Editing an antibody Fv against a DUF3572 domain-containing protein

The target is a DUF3572 domain-containing protein from Rhizobiaceae: MQGEADALAIVILTWLGSQPDLMGRFLALTGIDVSALRQAAQEPGFGGGLTGFLMNHEPTLMSFCADNDVTVEFVQSCHRLLTGPTEGVWL

The starting Fv, numbered sequentially along each chain: VH: QVQLVQSGAEVKKPGASVKVSCKGSGYTITRGIIHWVRQAPGQRLEWIGEIKPHDGDTKYNQKFKGRVTLTVDISASTAYMELSSLRSEDTAVYYCARLVISTESFSLDIIWGQGTLVTVSS VL: DVVMTQSPLSLPVTPGEPASISCRSSQSLLDILGIALLNWYLQKPGQSPQLLIYGASLRASGVPDRFSGSGSGTDFTLKISRVEAEDVGVYYCMQVDFDTYTFGQGTKVEIK

A model of the two together, with the target as the first chain:
Amino acid sequence: MQGEADALAIVILTWLGSQPDLMGRFLALTGIDVSALRQAAQEPGFGGGLTGFLMNHEPTLMSFCADNDVTVEFVQSCHRLLTGPTEGVWL
Amino acid sequence: QVQLVQSGAEVKKPGASVKVSCKGSGYTITRGIIHWVRQAPGQRLEWIGEIKPHDGDTKYNQKFKGRVTLTVDISASTAYMELSSLRSEDTAVYYCARLVISTESFSLDIIWGQGTLVTVSS
Amino acid sequence: DVVMTQSPLSLPVTPGEPASISCRSSQSLLDILGIALLNWYLQKPGQSPQLLIYGASLRASGVPDRFSGSGSGTDFTLKISRVEAEDVGVYYCMQVDFDTYTFGQGTKVEIK
């Protein structure tokens, strides 16, 4: 599941790279300046930012799922993994 | 299983057009972006463009701007690439391809058609 | 336009020995995301291409663990830890630019 979540983040990033309008909206909504994008992309929370971007706008999420032939549930599951456990984690 | 089956080889004269078909099976044709790639003899692979079958939206390599048209016939589960004003340099094998993601066992692959040889000669 | 340059262009190998192929990009338009957007393909003789590596370092479905990818920025490497006879063919790197996908020239791997 974690490896699947990392792979999905790469698929989203590739998809956004081919769609300048959506990439621009992602950068604007996350507050990432284009000059800082490389550093932001290497941080642990970046994948969760990508899946969160999709999940916060249903038409975008549905378009991504159609373009890449994946389910909304799969994206939701990956988002939970990429944003980490919030409850019930045993240390 | 996902398959892409392309139309047969074509021989064309300079200035003509060619339309290559790519029939999909094993998945819902409206889902998944279809890419087109070519390879001239002894040359590298070259991306031509892509089409989103569900809405017909396209993106083209600027090298082919104005000469290539990508379409999909949903009822036939078939994507098409039409290249016009053919030149001898357009002699190549033309491929369609799509991403496949299996969510049950998570596997990621690119499925390619078998290729279509288009020969442009006088 | 992005130019992808592979080295070497021809790589004769002995089965059981390691092999290494380089791919360099002329510019880093997607270098902010570039390591994640670089793929490696193998085209075996007479076949369509097949995906080996995506996201610079992730193996595609069914690809053996003797294949590994690495690199960042403009410089990327595909390694085969122990070459097998079925690994012969032409290896291509590919990087996404916003408006196009760009392949390297290919590296022909063959048994010497």

All structures and binding outcomes here are computed predictions, not measurements.

1. The light-chain Ala56Val + Asp97Thr variant is predicted to be strongly detrimental compared with the starting design, which is the first reference. Neither Ala56 in CDR-L2 nor Asp97 in CDR-L3 touches the target steadily beforehand, and the variant cannot be placed on the target reliably. The contacts therefore explain neither the drop nor which edit causes it. Both edits are discarded.

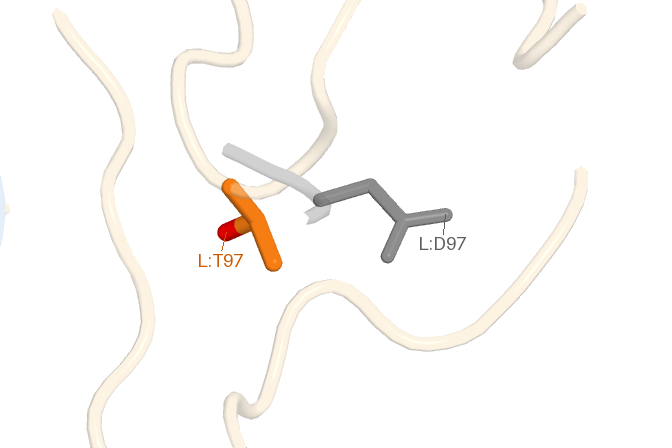
Light-chain Asp97Thr, with the old side chain gray and the new one orange; target residues, blue in these close-ups, are too distant to appear here. Throughout, dashed lines are the polar contacts of just the one model drawn; some don't hold up in repeat predictions, and the text doesn't count them.

2. Light-chain Leu58Val leaves the Fv a weaker predicted binder. In CDR-L2, Leu58 has no stable contact with the target, and the valine only grazes target Ile10. Elsewhere, heavy-chain Phe106 loses its packing against target Ala7, so the cost may be indirect. The starting design remains the reference.

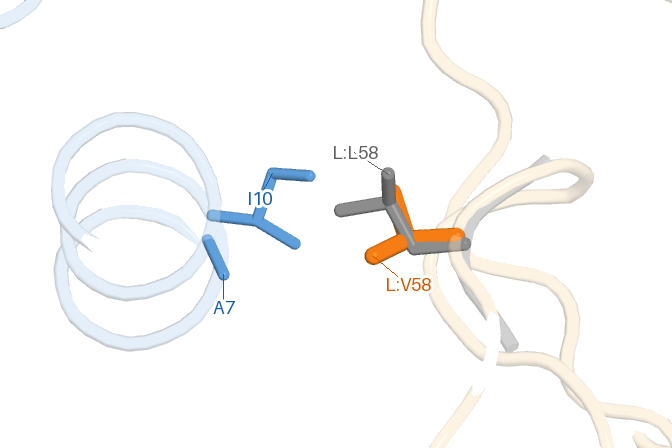
Light-chain Leu58Val, shown with target Ala7 and Ile10.

3. With heavy-chain Phe106Trp + light-chain Leu33Met, predicted binding improves. In CDR-H3, the tryptophan keeps the phenylalanine's contacts with target Glu4 and Phe74 and exchanges target Ala7 for Met1. In CDR-L1, where leucine only brushes target Ala41 and Phe46, methionine makes a backbone-to-backbone hydrogen bond with Ala41 and nestles against target Pro44, Phe46, Gly47 and Leu82. Light-chain Phe98 also gains target Leu13. The flexible, unbranched methionine plausibly suits this nonpolar patch, though the pair cannot show which edit helps. Both enter the new reference.

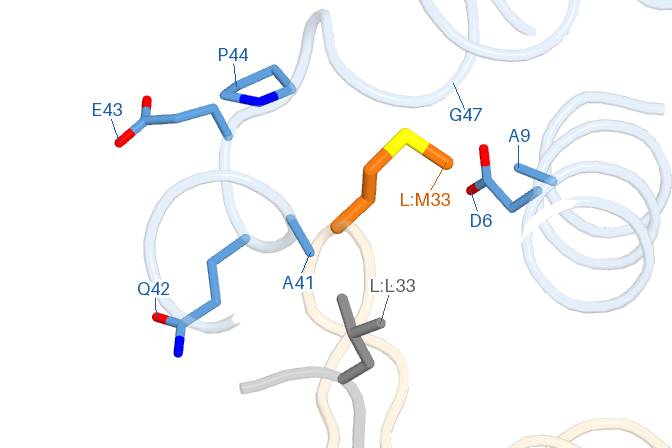
Light-chain Leu33Met, with the old binder laid onto the new pose, near target residues including Ala41, Pro44 and Gly47.

4. When it comes to heavy-chain Ile101Val + Trp106His, modelled binding gets better. Both sit in CDR-H3. Valine touches target Val70 and Phe74 just as isoleucine does. Histidine gives up the tryptophan's packing with target Met1 and Phe74, but stays against target Glu4 and hydrogen-bonds to it. Heavy-chain Leu108 picks up target Val11, and light-chain Tyr54 replaces light-chain Ile32 against target Ile10. A smaller, polar ring may suit the acidic neighbour, but the two edits are not separated here. This variant becomes the reference.

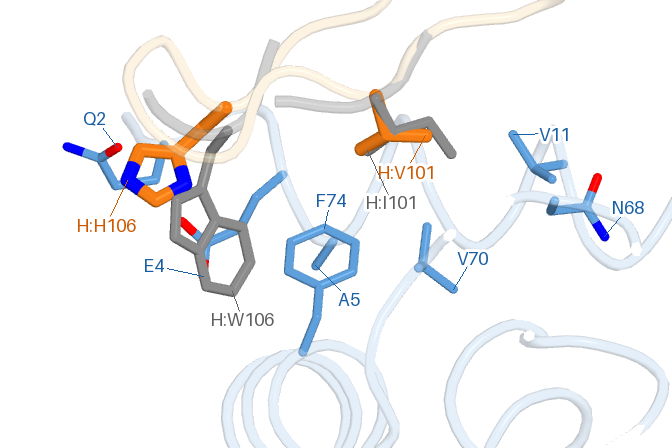
Heavy-chain Ile101Val + Trp106His, with target residues including Glu4, Val11, Val70 and Phe74.

5. The computed verdict on heavy-chain Thr103Glu is that it is beneficial. Threonine at this CDR-H3 position only rests against target Phe74. Glutamate keeps that contact, packs against target Thr71, and hydrogen-bonds to both its backbone and its side chain. The extra length probably brings a good hydrogen-bond acceptor within reach of this target loop. Nearby, heavy-chain His106 gains target Phe74 and loses a hydrogen bond to target Glu4. The edit is carried into the reference.

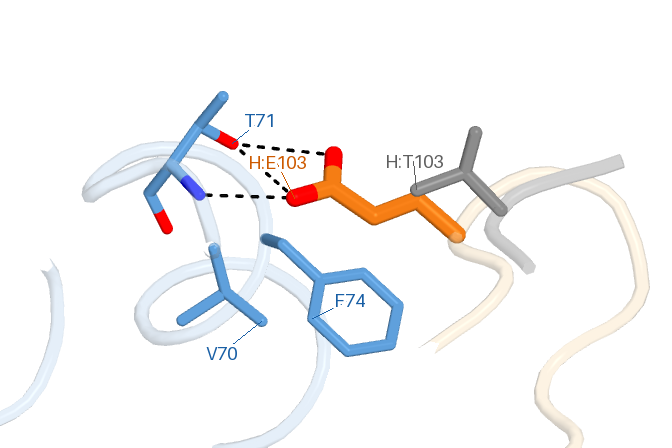
Heavy-chain Thr103Glu beside target Val70, Thr71 and Phe74.

6. Light-chain Ile32Asp makes the Fv a weaker binder in the prediction. The CDR-L1 isoleucine lies against target Ala9, Leu13 and Phe46, whereas aspartate finds no lasting partner. The pose shifts: light-chain Leu30 leaves target Leu13, and light-chain Met33 moves its backbone hydrogen bond from target Ala41 to Arg38. A charged group is probably too costly to bury on this hydrophobic surface. The reference keeps its isoleucine.

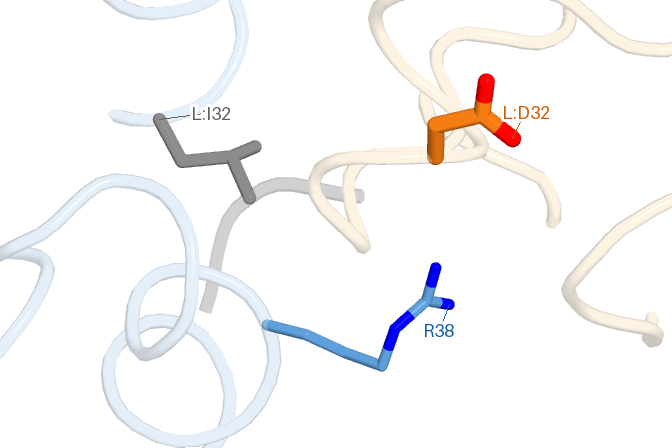
Light-chain Ile32Asp and target Arg38, with the old binder laid onto the new pose.

7. With light-chain Asp31Asn + Phe98Ala, expected binding worsens. In CDR-L1, asparagine loses the aspartate's contact with target Gln42. In CDR-L3, phenylalanine covers target Leu13, Gly17, Met23 and Leu37, while alanine merely skims target Gly17 and Ser18. The pose moves, and light-chain Leu30 and Ile32 both come away from target Leu13. Removing the ring is a plausible cause, although either edit could contribute. Neither is kept.

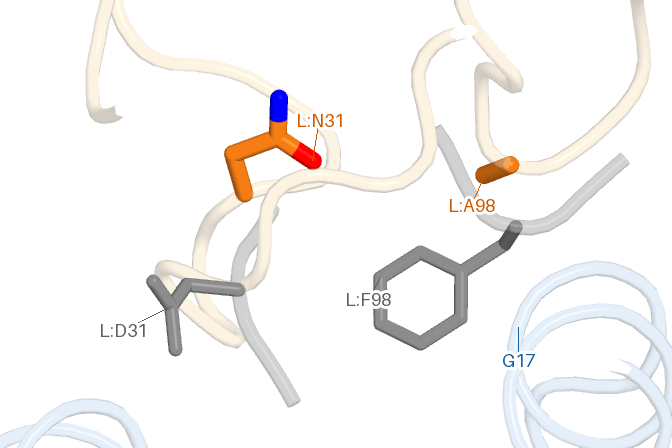
Light-chain Asp31Asn + Phe98Ala and target Gly17, with the old binder laid onto the new pose.

8. As for heavy-chain Val101Ile, predicted binding stays about where it was. Restoring isoleucine preserves packing with target Val70 and Phe74 and adds target Val11, while light-chain Val96 reaches target Thr14. Added contacts need not mean a better design. Either branched side chain seems to serve, which suggests that the gain in variant 4 owes more to heavy-chain His106. Valine stays in the reference.

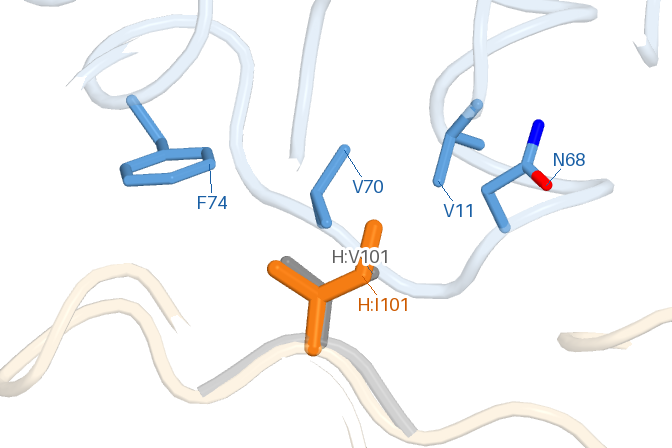
Heavy-chain Val101Ile among target Val11, Asn68, Val70 and Phe74.

9. The heavy-chain His106Gly + light-chain Met33Phe variant is computed to be highly detrimental. Histidine packs with target Glu4 and Phe74 and hydrogen-bonds to the Glu4 backbone; glycine leaves only glancing contacts. Phenylalanine keeps target Phe46 but abandons the methionine's backbone hydrogen bond and its contacts with target Pro44, Gly47 and Leu82, lying instead on target Leu13, Met23, Leu37 and Ala41. The pose shifts, breaking hydrogen bonds from heavy-chain Ile33 to target Asp67 and from heavy-chain Lys52 to target Gln19. A looser CDR-H3, a bulkier CDR-L1 or both may be responsible. The reference is unchanged.

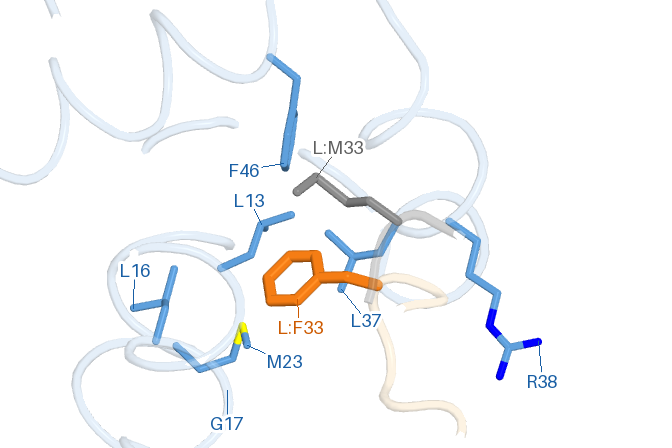
Light-chain Met33Phe, with the old binder laid onto the new pose, near target residues including Leu13, Met23, Leu37 and Phe46.

10. Heavy-chain Thr30His leaves the Fv a roughly equal binder in the model. The CDR-H1 threonine hardly reaches target Ala66, and histidine makes no consistent contact. This position appears to lie on the rim of the interface, where the swap has little to disturb. The edit is not adopted.

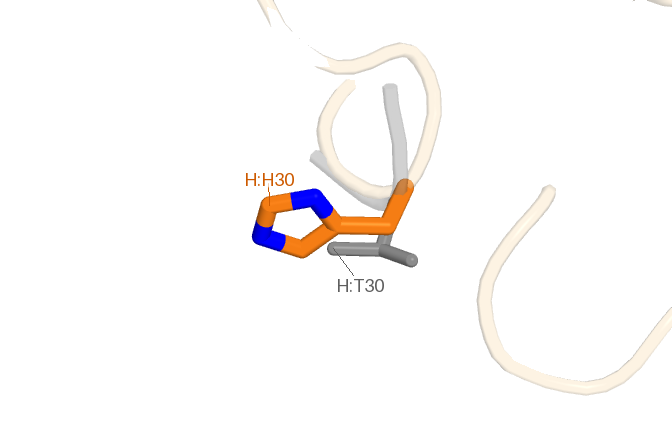
Heavy-chain Thr30His, with no target residue near enough to draw.

11. With light-chain Asp97Thr alone, predicted binding worsens sharply. Although this CDR-L3 aspartate has no steady partner in the starting design, in the current reference it forms a salt bridge with target Arg38. Neutral threonine cannot replace that pairing and loses touch with the target. Light-chain Asp31 also loses target Gln42, and light-chain Met33 loses target Pro44, so the bridge may help seat neighbouring CDR-L1. The aspartate is retained.

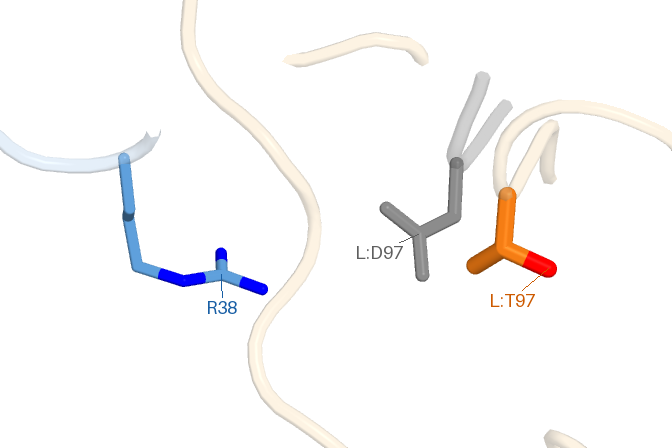
Light-chain Asp97Thr, shown with target Arg38.

12. Turning to heavy-chain Glu103Arg, modelled binding gets worse. Arginine still lies against target Phe74, and it forms a salt bridge with target Glu4 and a hydrogen bond with target Ser77. However, the glutamate's hydrogen bonds and packing with target Thr71 disappear. The new interactions apparently do not repay the loss of that grip on the loop. Glutamate remains in the reference.

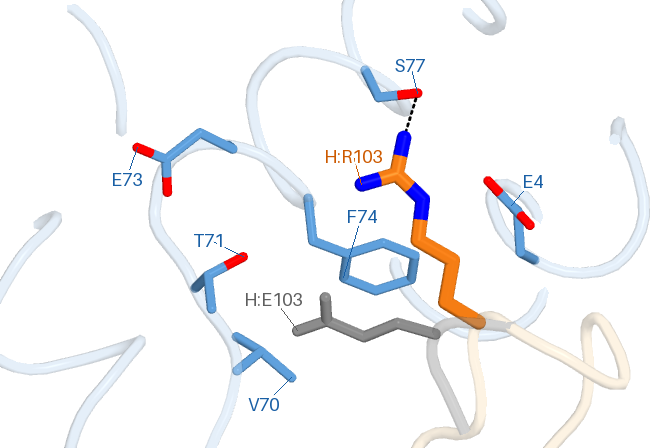
Heavy-chain Glu103Arg, with target residues including Glu4, Thr71, Phe74 and Ser77.

13. For heavy-chain Arg31Ala + Val101Phe, the predicted effect is severely detrimental. In CDR-H1, arginine forms a salt bridge with target Asp69 and hydrogen-bonds to the backbone of target Cys65 and Val70; alanine retains only packing with Asp69. The phenylalanine adds target Ala7, Leu8 and Val11 to the valine's contacts, while heavy-chain Ile33 and Lys52 lose packing with target Asp67. The missing polar network is a likely cause, but crowding by the ring cannot be excluded. Both edits are dropped.

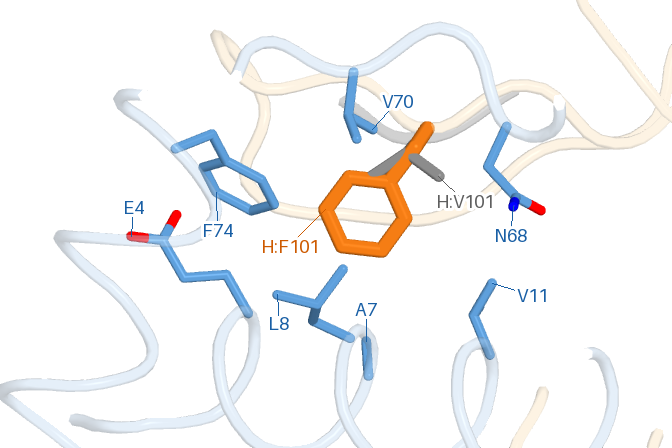
Heavy-chain Val101Phe, with target residues including Ala7, Leu8, Val11, Val70 and Phe74.

14. Light-chain Phe98Glu yields a weaker predicted binder. The ring's packing with target Leu13, Gly17, Met23 and Leu37 gives way to faint contact with target Gly17 and Ser18, and CDR-L1 loses contacts with target Ala9, Gln42 and Pro44. This resembles the alanine in variant 7, now without a second edit, and suggests that the patch needs a large hydrophobic side chain. The reference stands.

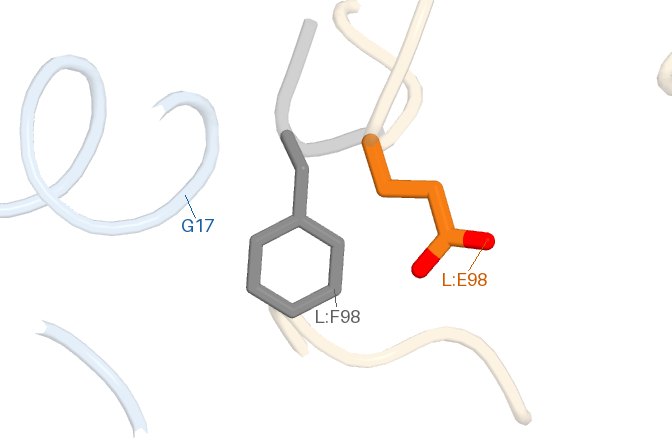
Light-chain Phe98Glu and target Gly17, with the old binder laid onto the new pose.

15. With heavy-chain Arg31Leu + light-chain Ile32Tyr, computed binding worsens. Leucine rests against target Ala66 and Asp69 but cannot make the arginine's salt bridge or hydrogen bonds. Tyrosine keeps target Ala9 and Phe46, loses Leu13, and adds Asp6 and Gly47. Meanwhile light-chain Met33 loses target Phe46 and Gly47, as though the larger neighbour competes for its space. Either edit could carry the cost, and neither goes forward.

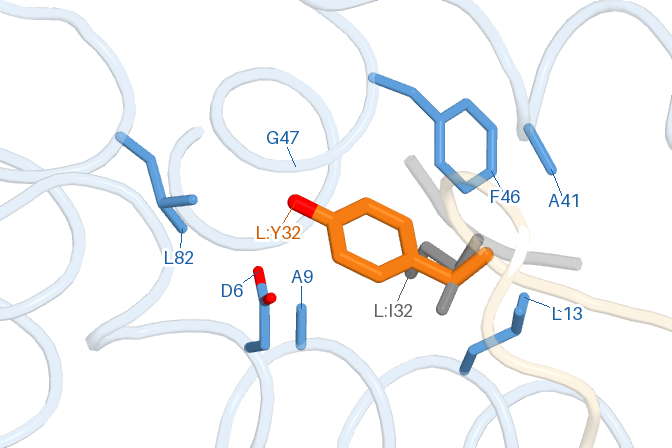
Light-chain Ile32Tyr, with target residues including Asp6, Ala9, Leu13, Phe46 and Gly47.

16. In the case of light-chain Met33Leu, binding to the target is predicted to get worse. Leucine preserves the backbone hydrogen bond with target Ala41 but loses the packing with target Pro44, Phe46, Gly47 and Leu82. This reversal isolates one edit from variant 3 and supports a contribution from methionine. Both residues are hydrophobic, so reach and shape probably make the difference. Methionine stays.

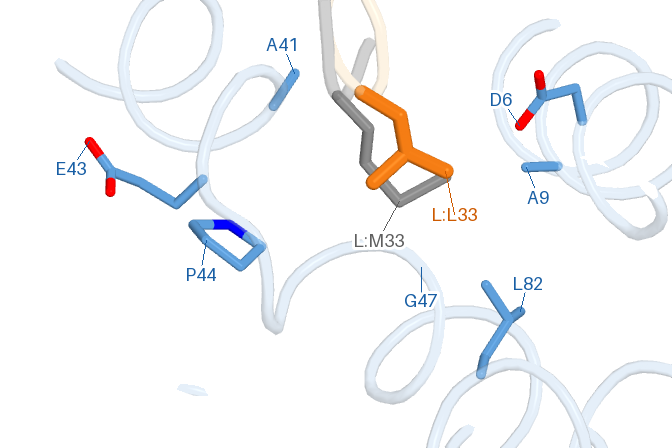
Light-chain Met33Leu, with target residues including Ala41, Pro44, Gly47 and Leu82.

17. The heavy-chain Arg31Asp variant is modelled as strongly detrimental. No reliable pose emerges, so its new contacts are unknown. Aspartate cannot donate the arginine's hydrogen bonds to the backbone of target Cys65 and Val70, and it would probably repel target Asp69, the former salt-bridge partner. The reference keeps arginine.

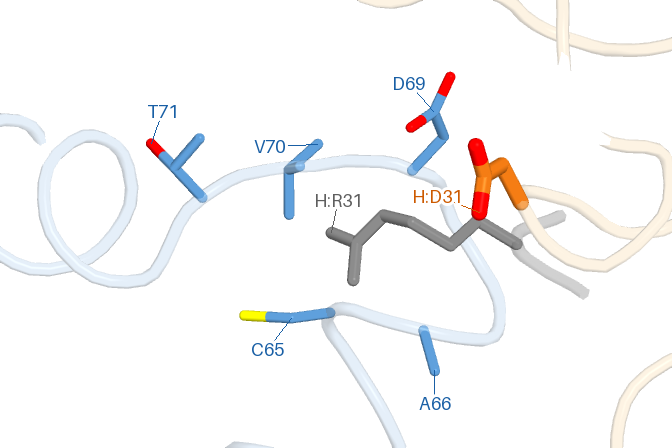
Heavy-chain Arg31Asp, with target residues including Cys65, Asp69 and Val70.

18. Heavy-chain Leu108Ser + light-chain Ile35Gly leaves the Fv a much weaker predicted binder. In CDR-H3, leucine lies against target Ala7 and Val11, whereas serine scarcely reaches Val11. In CDR-L1, glycine loses the isoleucine's contact with target Asp6. Light-chain Met33 also gives up its hydrogen bond to target Ala41 and its packing with Pro44. Both edits strip bulk from beside the same target helix, which may loosen the fit, though their shares are unknown. Neither is kept.

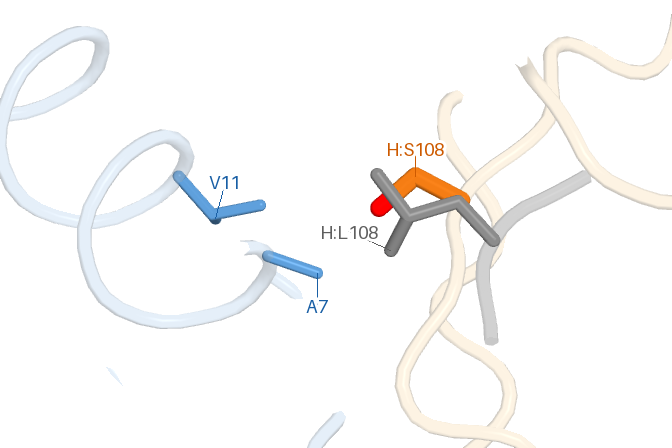
Heavy-chain Leu108Ser beside target Ala7 and Val11.

The best design overall is variant 5, which is predicted to bind far better than the start. It carries heavy-chain Ile101Val + Thr103Glu + Phe106His and light-chain Leu33Met.

Its sequence is: VH: QVQLVQSGAEVKKPGASVKVSCKGSGYTITRGIIHWVRQAPGQRLEWIGEIKPHDGDTKYNQKFKGRVTLTVDISASTAYMELSSLRSEDTAVYYCARLVVSEESHSLDIIWGQGTLVTVSS VL: DVVMTQSPLSLPVTPGEPASISCRSSQSLLDIMGIALLNWYLQKPGQSPQLLIYGASLRASGVPDRFSGSGSGTDFTLKISRVEAEDVGVYYCMQVDFDTYTFGQGTKVEIK

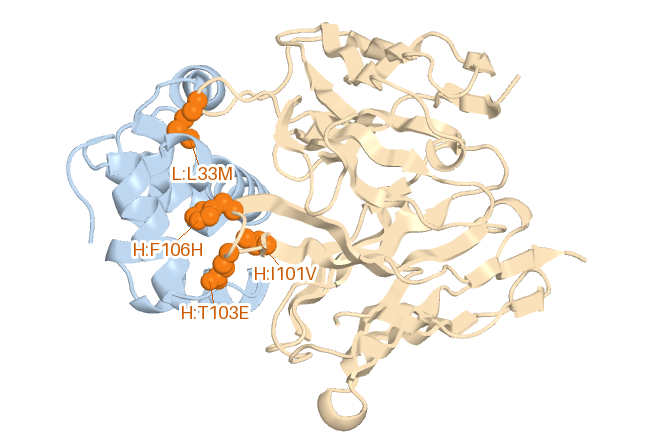
The whole final complex, with the target pale blue, the binder pale orange and the side chains that differ from the start as orange spheres.

Against this target, the predictions favor a polar grip on the stretch from target Cys65 to Thr71. Heavy-chain position 31 does best with arginine, which engages both target Asp69 and the nearby backbone, and heavy-chain 103 with glutamate, directed at target Thr71. Heavy-chain Lys52 and Arg98 add salt bridges to target Asp67 and Asp69, though no variant tests them. Beside target Val70 and Phe74, heavy-chain 101 accepts valine or isoleucine. Histidine at heavy-chain 106 and leucine at 108 are also favored, on evidence from paired edits.

On the light chain, the predictions favor well-fitted hydrophobic side chains: isoleucine at 32 against target Ala9, Leu13 and Phe46, methionine at 33 reaching target Pro44 and Leu82, and phenylalanine at 98 over target Leu13 and Met23. They also favor aspartate at light-chain 97, opposite target Arg38. They argue against putting acidic residues on the hydrophobic patches, removing the charges that face target Asp69 and Arg38, and trading an established hydrogen-bond network for new contacts simply because those look attractive.